# Nanobody design against a Myxococcales DUF2489 domain-containing protein

Target sequence: MAEVPPTIRMQLCIEDVLRNRVPLFDGVERLLGISEQVPELARDRDLRKLAELLAQVEHLPIGAARAHWQREALHRVDRELMELERRHQDAVFYACRRLQDALGRLLA

Starting nanobody (VHH): QVQLVETGGGLVQAGGSLRLSCAASGNIPTIDFMGWYRQAPGKQRELVAAIFLDGTINYADSVQGRFTISRDNAKNAVYLQMNSLTPEDTAVYFCNAILYVPGSYDRYYNYWGQGTQVTVSS

Predicted complex (target, then binder):
Amino acid sequence: MAEVPPTIRMQLCIEDVLRNRVPLFDGVERLLGISEQVPELARDRDLRKLAELLAQVEHLPIGAARAHWQREALHRVDRELMELERRHQDAVFYACRRLQDALGRLLA
Amino acid sequence: QVQLVETGGGLVQAGGSLRLSCAASGNIPTIDFMGWYRQAPGKQRELVAAIFLDGTINYADSVQGRFTISRDNAKNAVYLQMNSLTPEDTAVYFCNAILYVPGSYDRYYNYWGQGTQVTVSS
């Protein structure tokens, strides 16, 4: 995967988010990480919006951080995480669809 | 193990057309991405055309309007119709596929064909 262009890796990550293949904010975190390799998107408003949304959930166990939490603690906080995912899903999906358009223009 | 086999390359005069084909062999899981790259002597490999699982298509600026990518999901194949060819299109063309395997630890598997030569004479 490292040999795959970062713009392609972003498009694949967006499809994972939109197809619910990964937890919403795990996908957002991965997407933002890949985007650091695409300087043409450094000022993109949809990436900035996604970063703002991710910041609201960074206190919760997303991605690899979940391994550091006790199972009982995860049960208690996952309800909050699910509610935040539900609240922000439409905004994340909107930003992702706009990013797909921007990524297509970068190749073209 | 998945193998990609390209066909359709060759020698053509400027202004001519070629159609490249690439088929994946084996029992293939979901193919999230199929694309064509090319590499001219002394240059880096570049993406020419891509088609994603959701049907999104991207082209390099240099081929937009002249090349058409398509895929046949039943045959696990991708095609590149190349029209109005110029000597600058001369390169080895490589098929690429990225497969998604549910439940797999790595999830994504990246495969390359061996390449097919396209030569456009003036």

The site combined the target's helical residues I8, Q11, L12, E15, D16, R19 and Q100 with loop residues including M1, E3, V4, R21 and L107. The starting binder reached it with all three CDRs and part of its framework. Numbering is sequential along each chain, not by an antibody scheme. Nothing was assayed: all structures and effects on binding were predicted by a model.

## 1. I98V

Per the model, binding after I98V moved sharply downward from the start. The binder's I98, in CDR3, had packed against target V4 and L12. Valine is one carbon shorter and may have underfilled this hydrophobic patch, but the mutant could not be placed reliably.

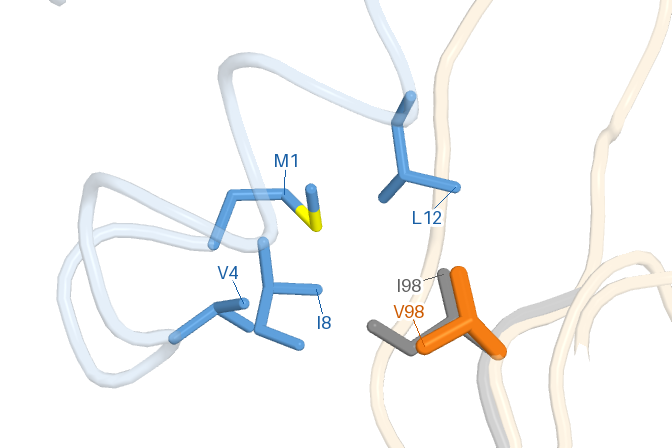
I98V near target V4 and L12, with the old side chain gray, the new one orange and target residues blue. The close-ups each come from a single predicted structure, whose polar contacts are dashed; the description keeps to bonds found in a majority of the models.

## 2. L53W + N110H

With L53W + N110H, binding was expected to decrease greatly. In the binder, L53 (CDR2) had rested on target R19, and N110 (CDR3) had hydrogen-bonded to target E3. Both replacements add bulky rings, and either could explain why no dependable pose emerged.

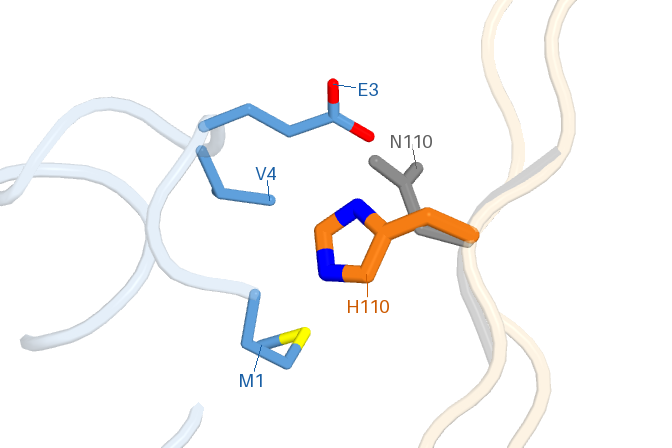
N110H beside target M1, E3 and V4.

## 3. F33N + Y108V

In silico, F33N + Y108V lowered affinity substantially. The binder's F33 (CDR1) had covered target I8, while Y108 (CDR3) had touched target M1 and hydrogen-bonded to D16. Losing both aromatic rings probably reduced the buried surface, though the new contacts were uncertain.

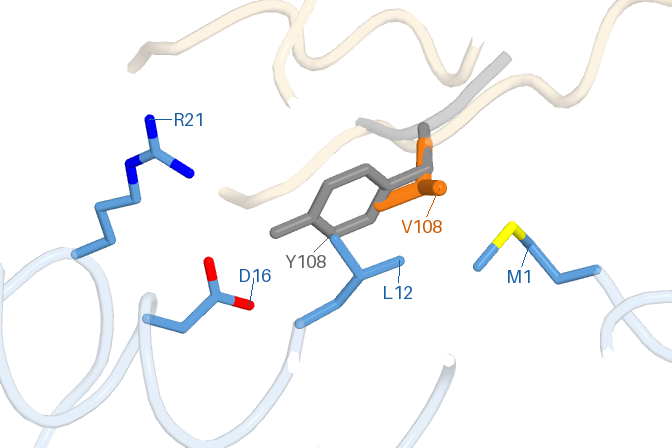
Y108V near target M1 and D16.

## 4. F52I + L53D

The F52I + L53D mutant was predicted to bind far less tightly than the start. The binder's F52, in CDR2, had spanned target I8, Q11 and L12. Isoleucine offers less surface there, and aspartate puts a charge in place of the leucine against target R19. No convincing complex was found.

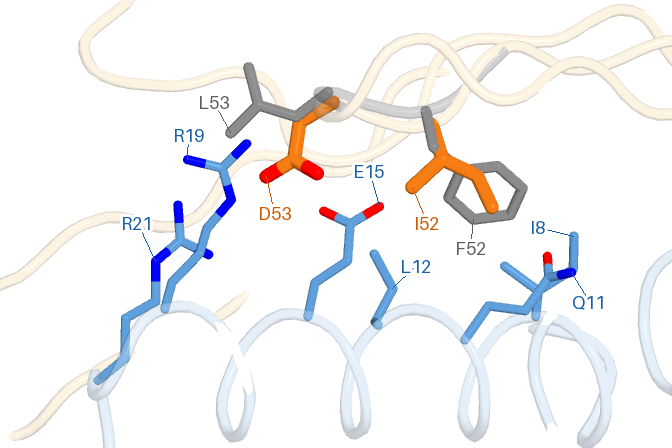
F52I + L53D facing target I8, Q11, L12 and R19.

## 5. Y59H + I98M

Modelled binding fell steeply after Y59H + I98M, leaving the pose unresolved. The binder's Y59 (CDR2) had only grazed target L107 and A108. Suspicion therefore fell more on I98M, as flexible methionine may fit target V4 and L12 less snugly than branched isoleucine.

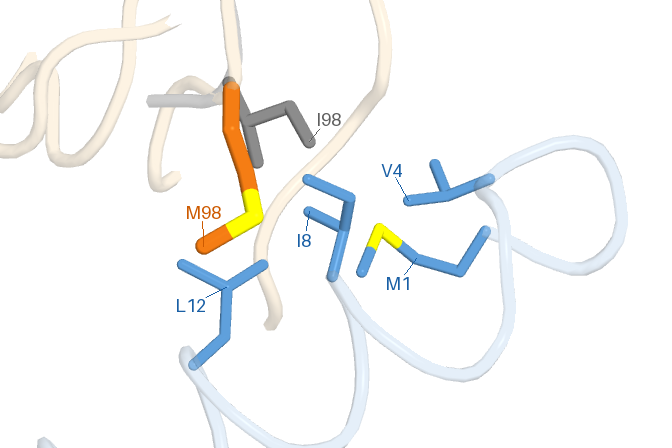
I98M near target V4 and L12.

## 6. Y108H

With Y108H, binding was expected to increase, and this mutant became the best design so far. The binder's histidine kept the packing on target M1 but gave up tyrosine's packing and hydrogen bond with target D16. That hydrogen bond appeared dispensable, although the contacts did not explain the gain.

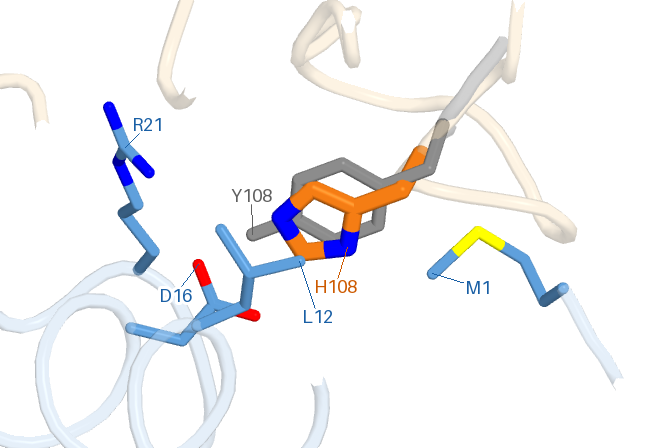
Y108H with target M1, L12, D16 and R21.

## 7. H108F + N110Q

In silico, H108F + N110Q left affinity far below that of the Y108H design, with no trustworthy pose. Phenylalanine removed the polarity of the binder's ring beside target M1. Glutamine lengthened an amide that had hydrogen-bonded to target E3 and packed on V4, possibly spoiling its geometry.

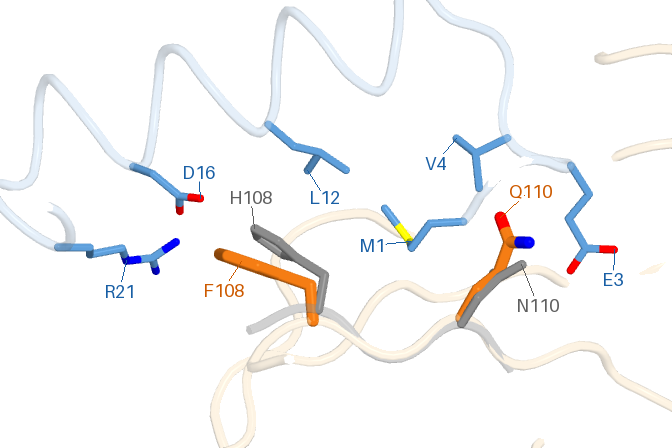
H108F + N110Q near target M1, E3 and V4.

## 8. D32W + L53W

The D32W + L53W mutant was predicted to bind much less tightly than the best design so far. The binder's D32 (CDR1) had formed a salt bridge with target R21, despite lying near the like-charged D16. Tryptophan cannot make that bridge, and another beside target R19 may have added crowding. The placement was unreliable.

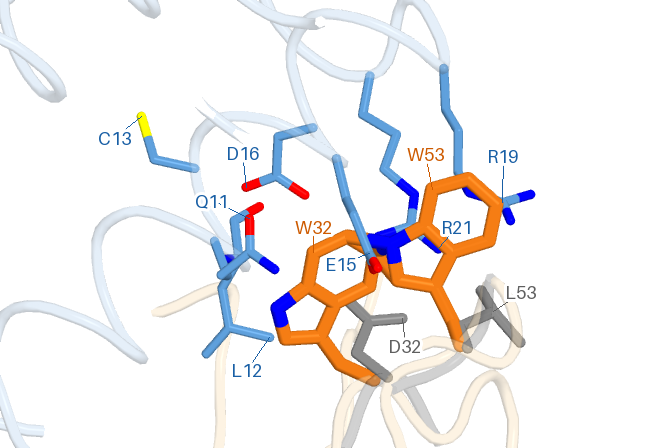
D32W + L53W near target D16, R19 and R21.

## 9. Y100M

Per the model, binding dropped heavily after Y100M, and no firm pose remained. The binder's Y100, in CDR3, had packed on target R21. An aromatic face suits arginine's flat, charged group, and this single change suggested that a flexible chain was a poor substitute.

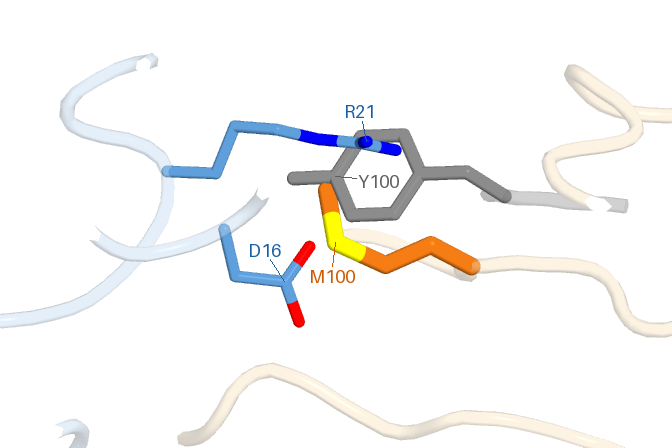
Y100M beside target D16 and R21.

## 10. L53D

With L53D alone, binding was expected to decrease markedly. The binder's aspartate replaced leucine's packing on target R19 with a salt bridge, and framework residues gained contacts with target E3, P5 and I8. These gains did not account for the outcome. Plausibly, nonpolar packing was worth more than an ion pair close to the target's acidic E15.

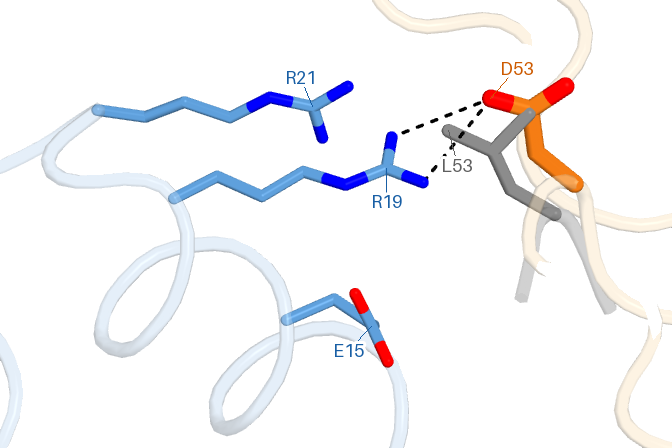
L53D with target E15, R19 and R21.

## 11. D32E + Y100S

In silico, D32E + Y100S weakened affinity severely and gave no credible pose. Both binder positions had engaged target R21. Glutamate kept the charge with a longer reach, whereas serine removed the ring, whose loss had already looked costly in Y100M.

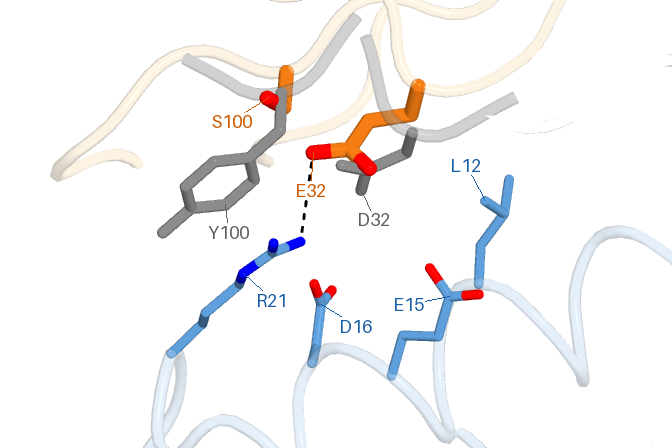
D32E + Y100S near target D16 and R21.

## 12. F52S + N110T

The F52S + N110T mutant was predicted to bind far more weakly, in an uncertain orientation. Serine is too small to replace the binder's ring across target I8, Q11, L12 and L107. Threonine may also have fallen short of the hydrogen bond to target E3.

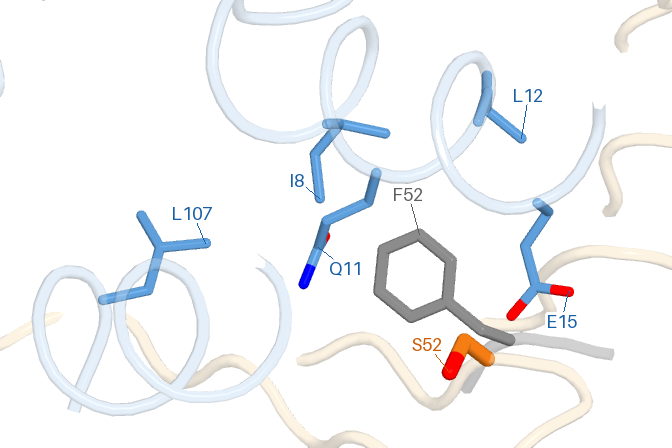
F52S facing target I8, Q11, L12 and L107.

## 13. T56I + N58S

Modelled binding moved upward after T56I + N58S, and both CDR2 changes were carried forward alongside Y108H. The binder's T56 had scarcely reached target Q11, whereas isoleucine packed on target Q100. Serine kept N58's packing on target L107 and added a hydrogen bond to its backbone. Added nonpolar surface or the shorter polar side chain could each have helped.

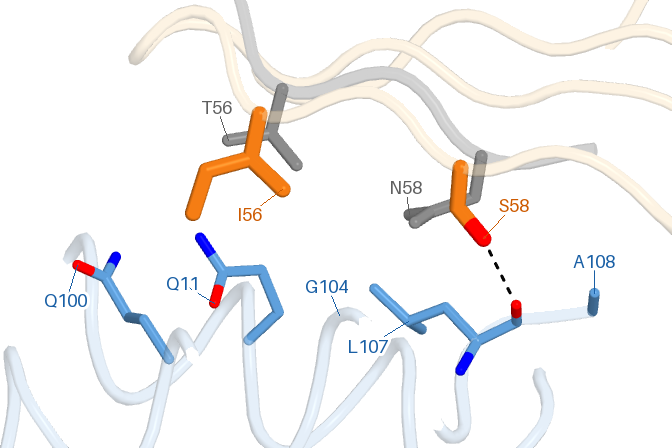
T56I + N58S near target Q11, Q100 and L107.

## 14. D54R + Y59I

With D54R + Y59I, binding was expected to decrease relative to mutant 13. The binder's D54 (CDR2) had hydrogen-bonded to target Q11 and Q100 while lying against the like-charged E15. Arginine packed on E15 without forming a salt bridge and lost those hydrogen bonds, perhaps outweighing the relief from repulsion. The binder's I59 stayed peripheral, and target L12 lost binder F52 but gained D32 and H108.

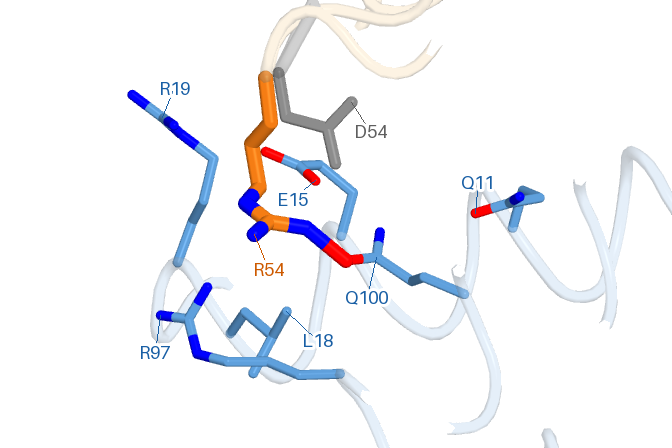
D54R near target Q11, E15 and Q100.

## 15. F52Y + D54S

In silico, F52Y + D54S raised affinity, making this the best design so far. The binder's Y52 kept target I8 and Q11 but released L12, E15 and L107. Serine also gave up D54's hydrogen bonds, yet removed the negative charge beside target E15 without adding bulk, a possible source of the gain.

Elsewhere, binder D32 packed on target L12, binder L53 reached target E15, and binder S58 hydrogen-bonded to the target's G104 backbone while losing its L107 packing. Neither change was tested alone.

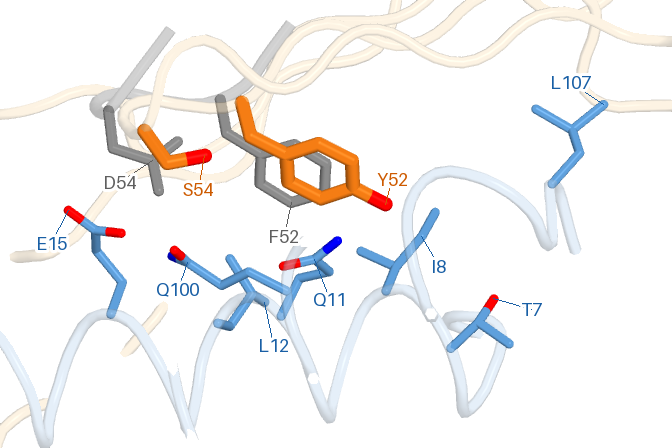
F52Y + D54S with target I8, Q11, E15 and Q100.

## 16. L53Q + S54D

The L53Q + S54D mutant was predicted to bind much less tightly than mutant 15, and its pose was undetermined. Polar glutamine replaced the binder's leucine against target E15 and R19. Aspartate restored a negative charge near target E15, so lost packing and repulsion may both have contributed.

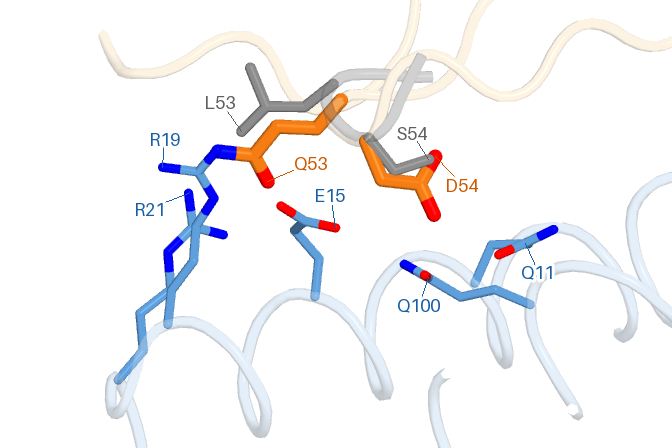
L53Q + S54D near target E15 and R19.

## 17. D32E + Y100L

Per the model, binding after D32E + Y100L moved far downward. The binder's E32 kept the salt bridge to target R21 but left L12, and binder L100 still packed on R21. Binder S54 gained a hydrogen bond to target E15, while binder S58 lost its bond to target G104. These shifts did not readily explain so large a drop, though it fitted a preference for a ring against R21.

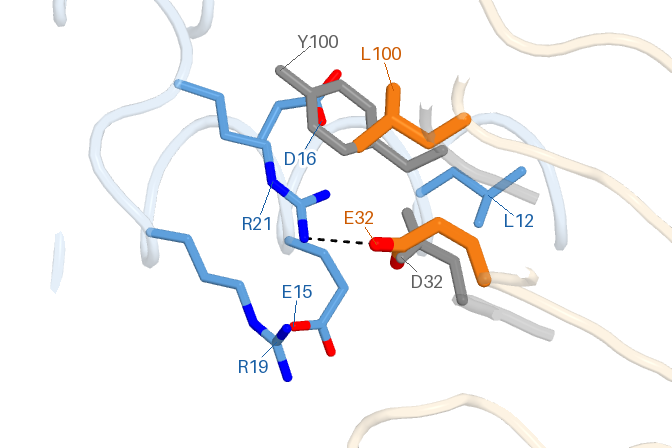
D32E + Y100L beside target L12, D16 and R21.

## What the target wants from a binder

The best design overall was mutant 15, carrying F52Y + D54S + T56I + N58S + Y108H. It had a confidently modelled interface and was predicted to bind far better than the start.

Final sequence: QVQLVETGGGLVQAGGSLRLSCAASGNIPTIDFMGWYRQAPGKQRELVAAIYLSGIISYADSVQGRFTISRDNAKNAVYLQMNSLTPEDTAVYFCNAILYVPGSYDRHYNYWGQGTQVTVSS

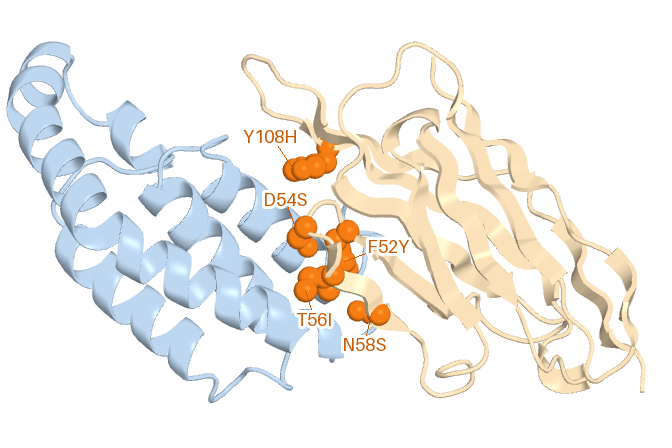
The final complex, with the target pale blue, the binder pale orange and side chains that differ from the start as orange spheres.

The predictions favored nonpolar cover for the target's V4, I8 and L12, supplied by the binder's I98, F33 and an aromatic ring at 52. Binder L47 covered target L107 and A108. The target's arginines appeared to want packing: binder L53 on R19, and binder Y100 on R21 alongside the D32 salt bridge.

Around this core, the model favored binder H108 against target M1 and binder N110 hydrogen-bonding to target E3. Small, neutral serines at binder positions 54 and 58 and isoleucine at 56 were also favored, though only as parts of paired changes.

Single changes argued most clearly against shortening the binder's I98, removing the Y100 ring or making position 53 acidic, even when that created a salt bridge. Paired changes suggested also avoiding tryptophan at 53, nonaromatic residues at 33 and 52, arginine at 54, and replacements for D32 or N110.